The target is an FtsK gamma domain-containing protein from Enterobacterales.

Target sequence: MSEESHKILSLKMDEELYEKTIKFIDQKGLKNLNIKKVQFQFRTGYFRAARVVERIRLEKGVTGTKINKD

Starting nanobody, numbered sequentially along the chain: QVQLQESGGGLVQAGGSLRLSCATSTHIGSFRLMAWFRQAPGKEREFVAVLDVRHGPTDYANSVKNRFTISRDNAKNTVYLQMNSLKPEDTAVYYCAAVRVFSGGTLPEEYDNWGQGTQVTVSS

Co-folded model of the target and the binder:
Amino acid sequence: MSEESHKILSLKMDEELYEKTIKFIDQKGLKNLNIKKVQFQFRTGYFRAARVVERIRLEKGVTGTKINKD
Amino acid sequence: QVQLQESGGGLVQAGGSLRLSCATSTHIGSFRLMAWFRQAPGKEREFVAVLDVRHGPTDYANSVKNRFTISRDNAKNTVYLQMNSLKPEDTAVYYCAAVRVFSGGTLPEEYDNWGQGTQVTVSS
């Protein structure tokens, strides 16, 4: 298994977790967007959960609250 | 301008230990991730270890797991890489890297602040 193949698989796992997490917070509310909750809910490692949660926070934070500021 | 300065590299025999330091010109807490990468001659820069500065967790490349430890000293604005049970294949230039925005952790292009590197040479 090549390093490129491991990278592609890892990216696919991140996208799958992202989609599951979006559905989870749609059902339970944005207050549940928490690294530890995602780890527990989907039995995933810290850094995969963190990549997903932080991506969603950025997407929703940029859209919802900060027009002119970062 | 943020600067990162590695130190602690050198020549060591196989089985030995070294501790690398990465001093920053700013508070470590201003970063989200700090990491170590290494580059052997003729190879691409590869991930070694990462620390989520905000929350504390760490991760490692499989090749160094259980032998290397990333840590920090907030008072000194310094991140460390403790390298134990060194092997000749650990020979490389070691780079410290940092980023303020979390986007991954294991790819060099995800980091926008880099040190100049410190040479580690492990002899047989």

All structures and binding outcomes here are computed rather than measured, with each outcome judged from the interface of a predicted complex.

## Trial 1: G105T+T106R

The G105T+T106R variant is predicted to bind about as tightly as the starting design, which remains the baseline. Neither original CDR3 residue has a lasting contact with the target. Thr105 now packs against the target's Phe47, but Arg106 puts a positive charge near the target's Arg51. The binder's Pro57 also gains contact with Phe47, while its Phe102 loses it. These gains and costs may simply cancel.

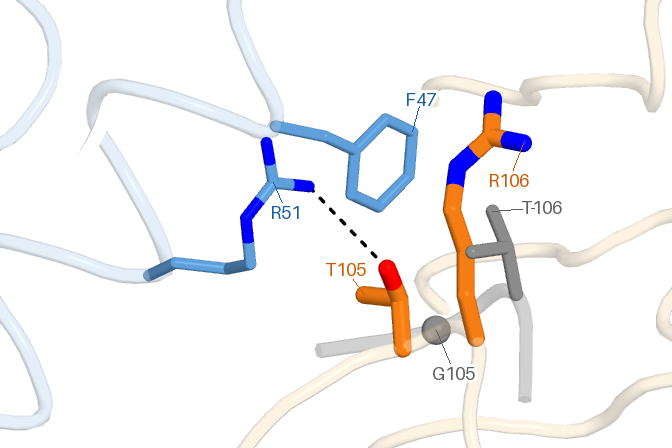
G105T+T106R near target Phe47 and Arg51, with old side chains in gray, new ones in orange and target residues in blue. In every panel, a dashed line is a polar contact in that particular model; the text goes by what most predictions agree on, which may be fewer bonds.

## Trial 2: F102L+G105T+L107I

For predicted binding, F102L+G105T+L107I is beneficial. In CDR3, Phe102 lies against the target's Phe47, Ala50, Arg51 and Glu54, whereas the smaller Leu102 keeps only Ala50 and Arg51. Thr105 supplies packing on Phe47 that glycine cannot, and Ile107 rests against the target's Lys7 as leucine did. Leucine and threonine may share this helical surface better than phenylalanine covers it alone, though no single substitution can take the credit. All three enter the baseline.

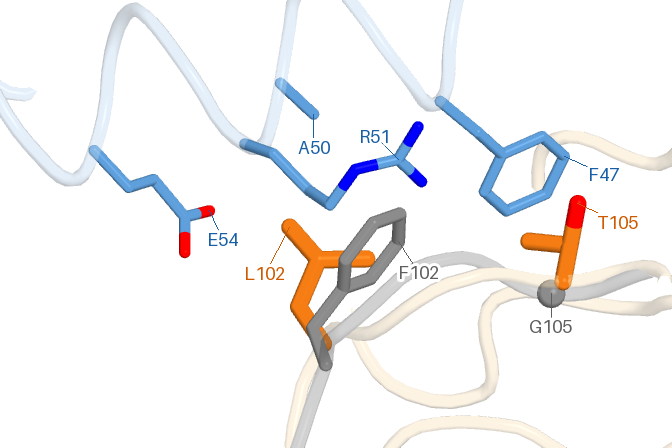
F102L and G105T beside target Phe47, Ala50, Arg51 and Glu54, with the old binder laid onto the new pose.

## Trial 3: V50M+D59Q+L102I

The modeled complex suggests that V50M+D59Q+L102I greatly loosens binding. In the baseline, Val50 and Asp59 of CDR2 both sit against the target's Phe47, and Leu102 covers its Ala50 and Arg51. The variant cannot be placed reliably, so there are no new contacts to inspect. Longer side chains could crowd Phe47, or isoleucine's branch near the backbone could fit poorly at 102. The baseline stands.

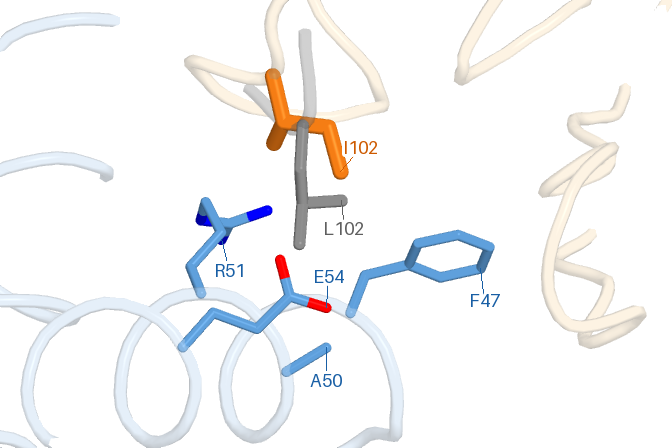
L102I laid onto the earlier pose, near target Phe47, Ala50, Arg51 and Glu54.

## Trial 4: R32N+D52I

Introduce R32N+D52I and what you get is a steep decline in predicted binding. Arg32 in CDR1 forms a salt bridge with the target's Glu54. Asp52 in CDR2 hydrogen-bonds to the target's Tyr46 and packs against both Tyr46 and Phe47. Asparagine has no charge for the bridge, and isoleucine has no polar side chain for the bond. Either loss could explain why no dependable binding arrangement emerges, and the pair is dropped.

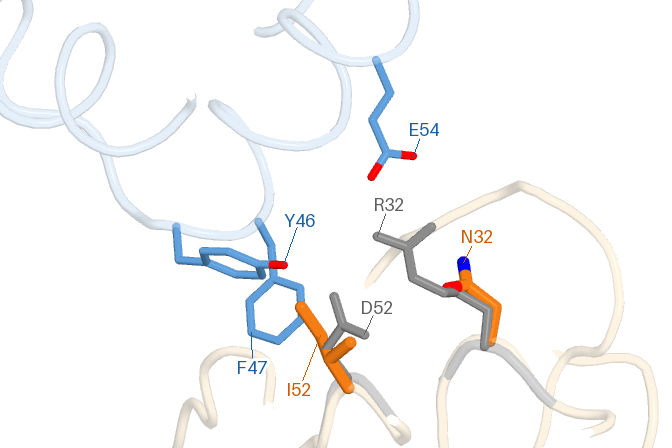
R32N+D52I laid onto the earlier pose, near target Tyr46, Phe47 and Glu54.

## Trial 5: T105Q+P108R

Our model suggests that T105Q+P108R severely hinders recognition of the target. In the baseline's CDR3, Thr105 leans on the target's Phe47 and Pro108 only grazes its Glu3. The variant's position on the target is uncertain. Glutamine may be a poor stand-in for compact threonine against an aromatic ring, and removing proline may relax the loop's shape. Neither substitution is kept.

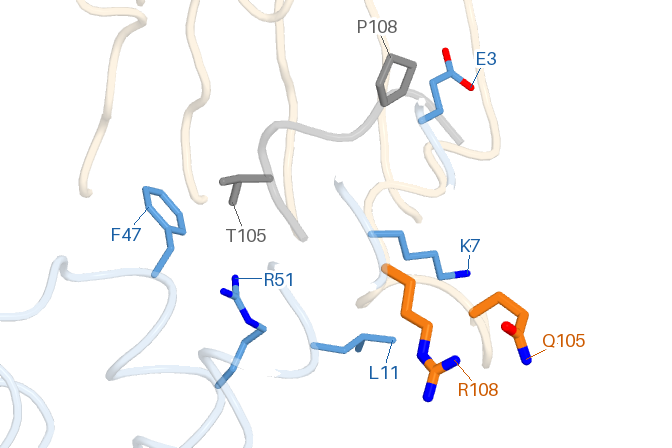
T105Q+P108R laid onto the earlier pose, near target Glu3, Lys7, Leu11, Phe47 and Arg51.

## Trial 6: D52L+L102Y+I107M

The D52L+L102Y+I107M variant is expected to bind far less tightly than the baseline and is set aside. Leucine at 52 cannot make aspartate's hydrogen bond to the target's Tyr46. Tyrosine adds bulk where Leu102 meets the target's Ala50 and Arg51, and flexible methionine replaces Ile107 against its Lys7. With no trustworthy complex to examine, the cause is unresolved, although Asp52 is again among the residues replaced.

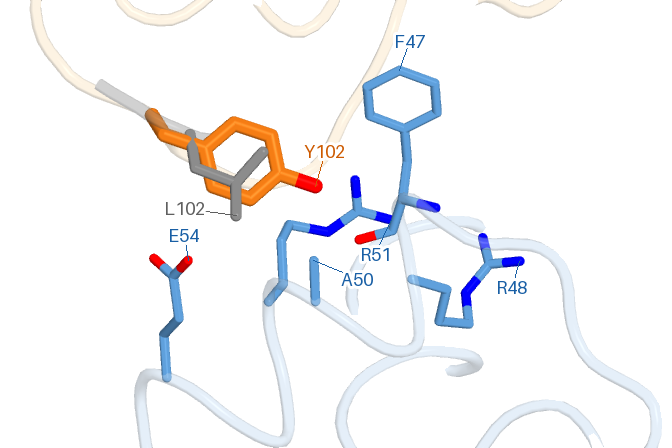
L102Y laid onto the earlier pose, near target Phe47, Arg48, Ala50, Arg51 and Glu54.

## Trial 7: L33Y+S103R

The complex with the L33Y+S103R variant is predicted to be much weaker than the baseline's. Leu33 in CDR1 is another residue packed around the target's Phe47, while Ser103 in CDR3 just brushes the target's Arg51. The model cannot settle on a placement for the variant. A tyrosine ring may not fit leucine's space, and an arginine at 103 could be repelled by Arg51. The baseline is unchanged.

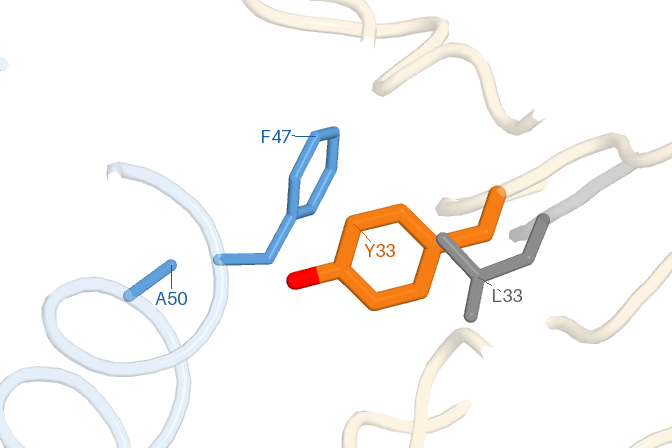
L33Y near target Phe47 and Ala50.

## Trial 8: D52S+S103Y+P108A

In the prediction, D52S+S103Y+P108A is highly detrimental to binding, and it is not carried forward. Serine can form hydrogen bonds, but it is shorter than Asp52 and uncharged, so it may not engage the target's Tyr46 in the same way. Ser103 and Pro108 have only glancing contacts, with the target's Arg51 and Glu3 respectively, yet changing them could reshape CDR3. No reliable complex is available to separate these possibilities.

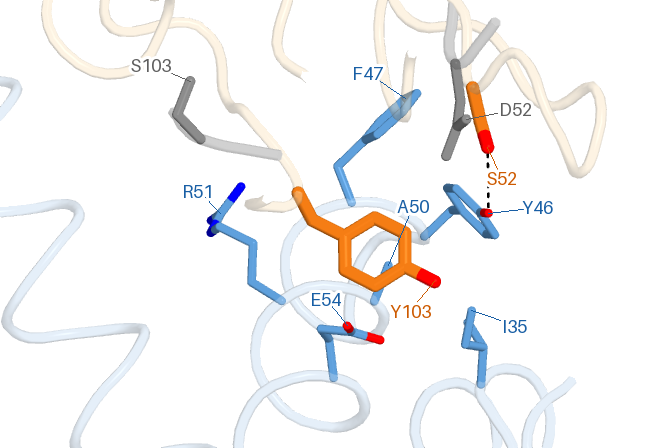
D52S and S103Y near target Ile35, Tyr46, Phe47, Ala50, Arg51 and Glu54.

## Trial 9: R32Q+G104N

Modeling suggests that R32Q+G104N sharply loosens binding compared with the baseline. Glutamine is long and polar, but it lacks the charge that pairs Arg32 with the target's Glu54. Gly104 in CDR3 makes only slight contact with the target's Arg51, and the variant's placement is too uncertain to show what asparagine does there. The missing salt bridge is a plausible cause, and both substitutions are discarded.

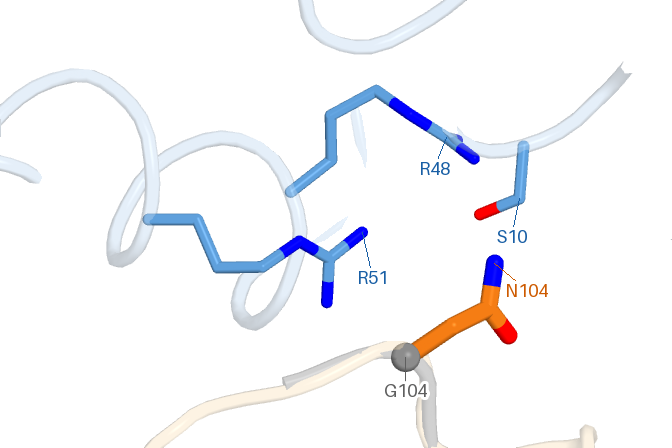
G104N laid onto the earlier pose, near target Ser10, Arg48 and Arg51.

## Trial 10: R32A+D52S

Introduce R32A+D52S and predicted binding falls a long way, leaving the baseline in place. Both side chains shrink, removing the salt bridge to the target's Glu54 and the carboxylate that bonds to its Tyr46. Again, no convincing complex forms in the model. Since smaller residues are unlikely to cause crowding, lost interactions are the more natural explanation, though the two positions cannot be weighed separately.

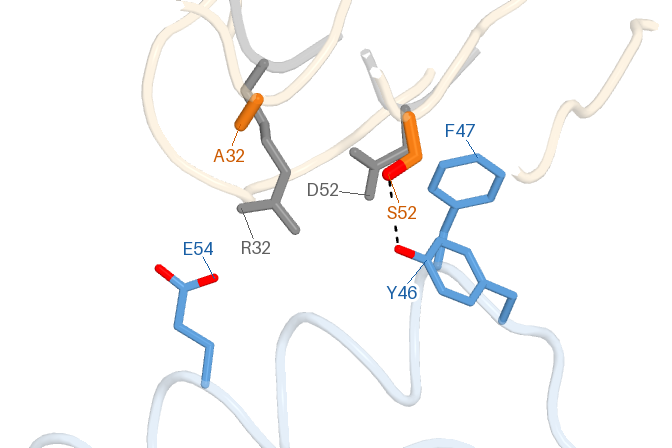
R32A+D52S near target Tyr46, Phe47 and Glu54.

## Trial 11: L33F+L102Y

Our model suggests that L33F+L102Y strongly hinders recognition, so the baseline keeps both leucines. Leu33 contacts the target's Phe47 and Leu102 its neighboring Ala50 and Arg51, but the aromatic replacements yield no well-defined pose. Two rings in this area may be too much bulk. That is not a general objection to a ring at 102, since the starting design accommodates phenylalanine there.

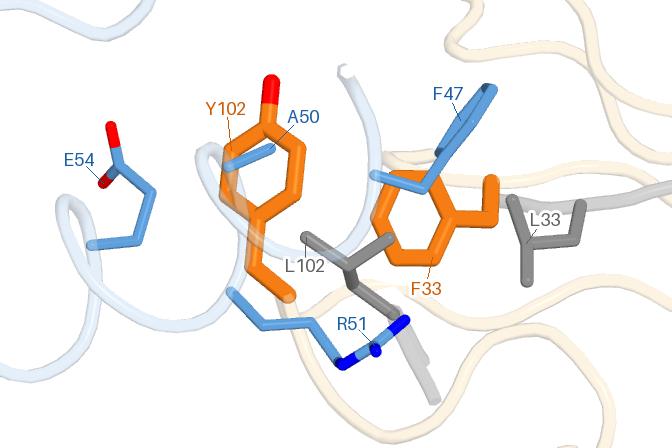
L33F+L102Y near target Phe47, Ala50, Arg51 and Glu54.

## Trial 12: G104Y+T106R

The G104Y+T106R variant is predicted to bind far more tightly than the baseline. Where Gly104 merely skims the target's Arg51, Tyr104 packs against its Lys7, Ser10, Leu11 and Arg51 and hydrogen-bonds to its Asp14. Tyrosine suits this mixed surface, with a ring to lie against leucine and the hydrocarbon stems of lysine and arginine, and a hydroxyl for the aspartate.

Position 106 has no persistent target contact before or after. The contacts therefore point to Tyr104, although it is not tested alone. Both substitutions join the baseline.

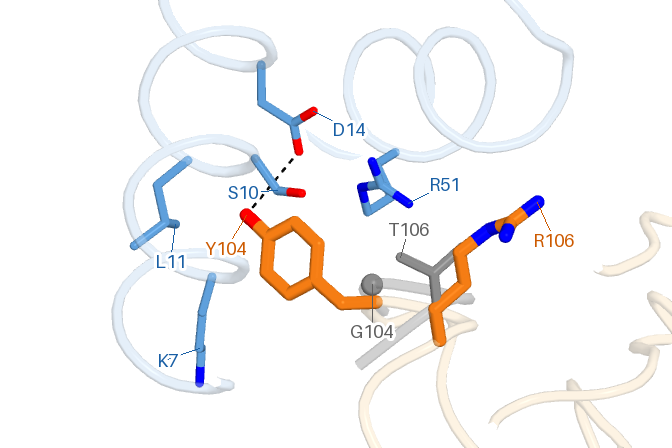
G104Y+T106R near target Lys7, Ser10, Leu11, Asp14 and Arg51.

## Trial 13: G29S+H55Y

The G29S+H55Y variant is computed to bind about as tightly as the baseline, which is retained. Position 29 in CDR1 has no stable contact as either glycine or serine. In CDR2, His55 hydrogen-bonds to the target's Tyr46, while Tyr55 only brushes Tyr46 and Glu54. That bond appears dispensable in this setting, unless Ser29 compensates in a way the contacts do not reveal.

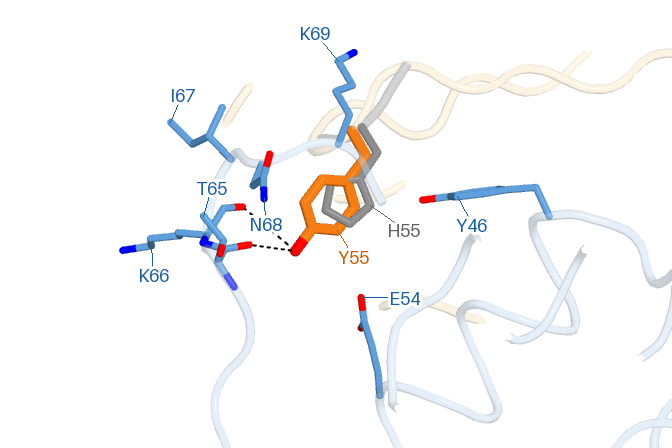
H55Y near target Tyr46, Glu54 and the stretch from Thr65 to Lys69.

## Trial 14: G29S+S103G+Y104S

For predicted binding, G29S+S103G+Y104S is detrimental, and the baseline stays. Ser29 again makes no lasting contact, and Gly103 grazes the target's Arg51 just as serine did. Ser104, however, gives up tyrosine's broad packing and its hydrogen bond to the target's Asp14, leaving only a light touch on Arg51. The salt bridge from the binder's Glu110 to the target's Lys7 also disappears. A hydroxyl alone seems insufficient at 104 without the ring that provides surface and reach.

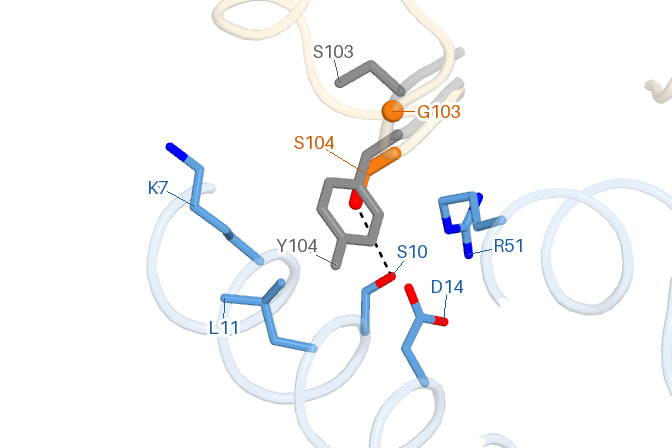
S103G and Y104S near target Lys7, Ser10, Leu11, Asp14 and Arg51.

## Trial 15: P57G+S103I

The modeled complex suggests that P57G+S103I loosens binding by a wide margin, so neither is adopted. Pro57 in CDR2 packs against the target's Tyr46, whereas glycine hardly reaches Tyr46 or Phe47, and the binder's His55 loses its hydrogen bond to Tyr46. Ile103 makes no more contact with the target's Arg51 than serine does. The binder's Leu102 picks up packing on Phe47 and Glu54, evidently too little to compensate.

Because the His55 bond is lost at no apparent cost in trial 13, likelier causes are the loss of proline's packing and rigidity, or an effect of isoleucine on CDR3's shape.

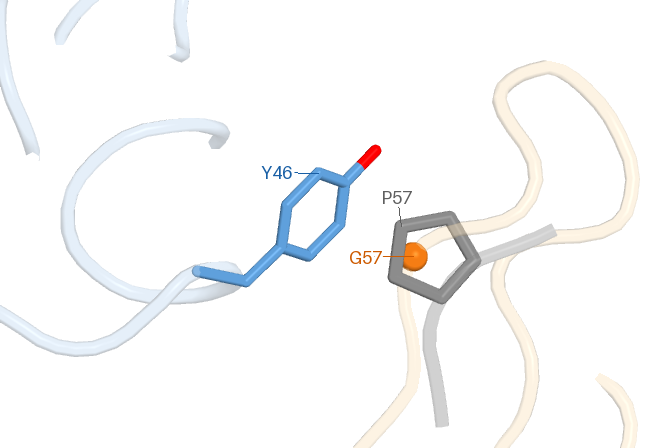
P57G beside target Tyr46.

## Trial 16: G29S+E109S

Introduce G29S+E109S and you get an improvement in predicted binding. Glu109 in CDR3 has no regular target contact, but Ser109 hydrogen-bonds to the target's Glu3, both through its side chain and through the backbone. The binder's Ile107 now packs on Glu3, its Ser103 gains a backbone hydrogen bond to the target's Arg51, and its Glu44 no longer sits close to the like-charged Glu3.

Trading a negative charge for a small hydrogen-bond donor plausibly lets the loop settle against Glu3. Ser29 still makes no contact, and its contribution is unknown. Both substitutions pass into the baseline.

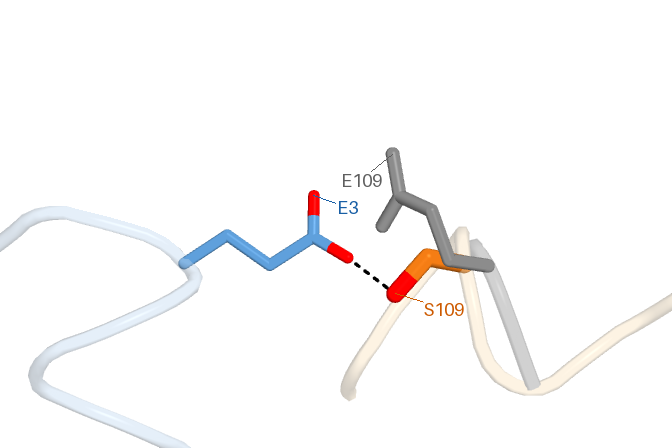
E109S beside target Glu3.

## Trial 17: Y104W+P108L

Our model suggests that Y104W+P108L hinders recognition of the target. Trp104 keeps the hydrogen bond to the target's Asp14 and the packing on Ser10, Leu11 and Arg51, but it no longer packs on Lys7 or Asp14. Pro108, which rests against the target's Glu3 in this baseline, becomes a leucine with a backbone hydrogen bond to it instead. The larger ring may fit less well, or the loop may miss proline's constraint. The baseline holds.

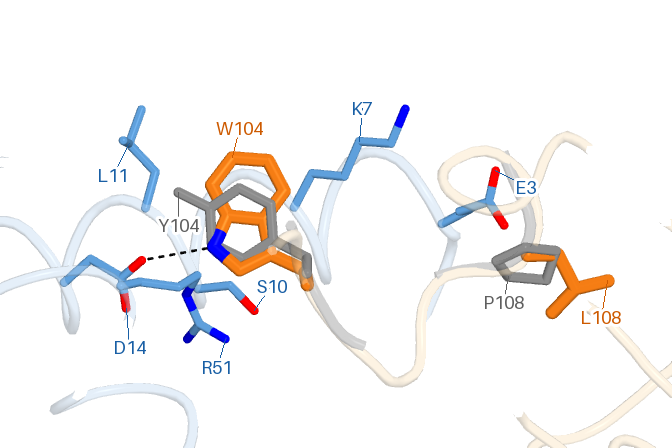
Y104W+P108L near target Glu3, Lys7, Ser10, Leu11, Asp14 and Arg51.

## What the target wants

The best design overall comes from trial 16 and carries G29S+F102L+G104Y+G105T+T106R+L107I+E109S. It is predicted to bind far better than the start, with a confidently modeled interface.

Final sequence: QVQLQESGGGLVQAGGSLRLSCATSTHISSFRLMAWFRQAPGKEREFVAVLDVRHGPTDYANSVKNRFTISRDNAKNTVYLQMNSLKPEDTAVYYCAAVRVLSYTRIPSEYDNWGQGTQVTVSS

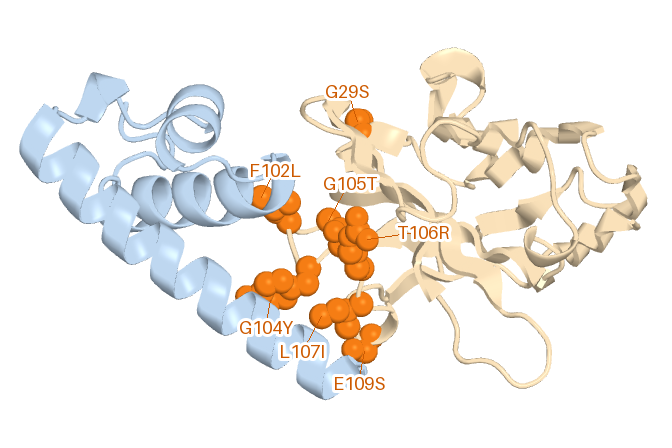
The final complex, with the target in pale blue, the binder in pale orange and side chains that differ from the start as orange spheres.

Around the target's Tyr46 and Phe47, the predictions favor modestly sized side chains. The binder's Leu33, Val50, Asp52, Asp59 and Thr105 surround Phe47, while Asp52 and Pro57 hold Tyr46, with His55 apparently more replaceable. Further along that helix, they favor a positive Arg32 opposite Glu54 and a leucine at 102 over Ala50 and Arg51.

On the target's N-terminal helix, the predictions favor tyrosine at binder position 104, reaching from Arg51 across Lys7, Ser10 and Leu11 to Asp14. Ile107 and Pro108 provide nonpolar packing, Ser109 offers a small, neutral partner for Glu3, and Glu110 pairs its negative charge with Lys7.

The predictions argue against replacing Arg32, Asp52, Pro57 or Pro108, putting aromatics at 33 or bulky residues at 103, and exchanging Tyr104 for serine or tryptophan. Each of these changes is tested only alongside others, so they are cautions about combinations rather than proven effects of single residues.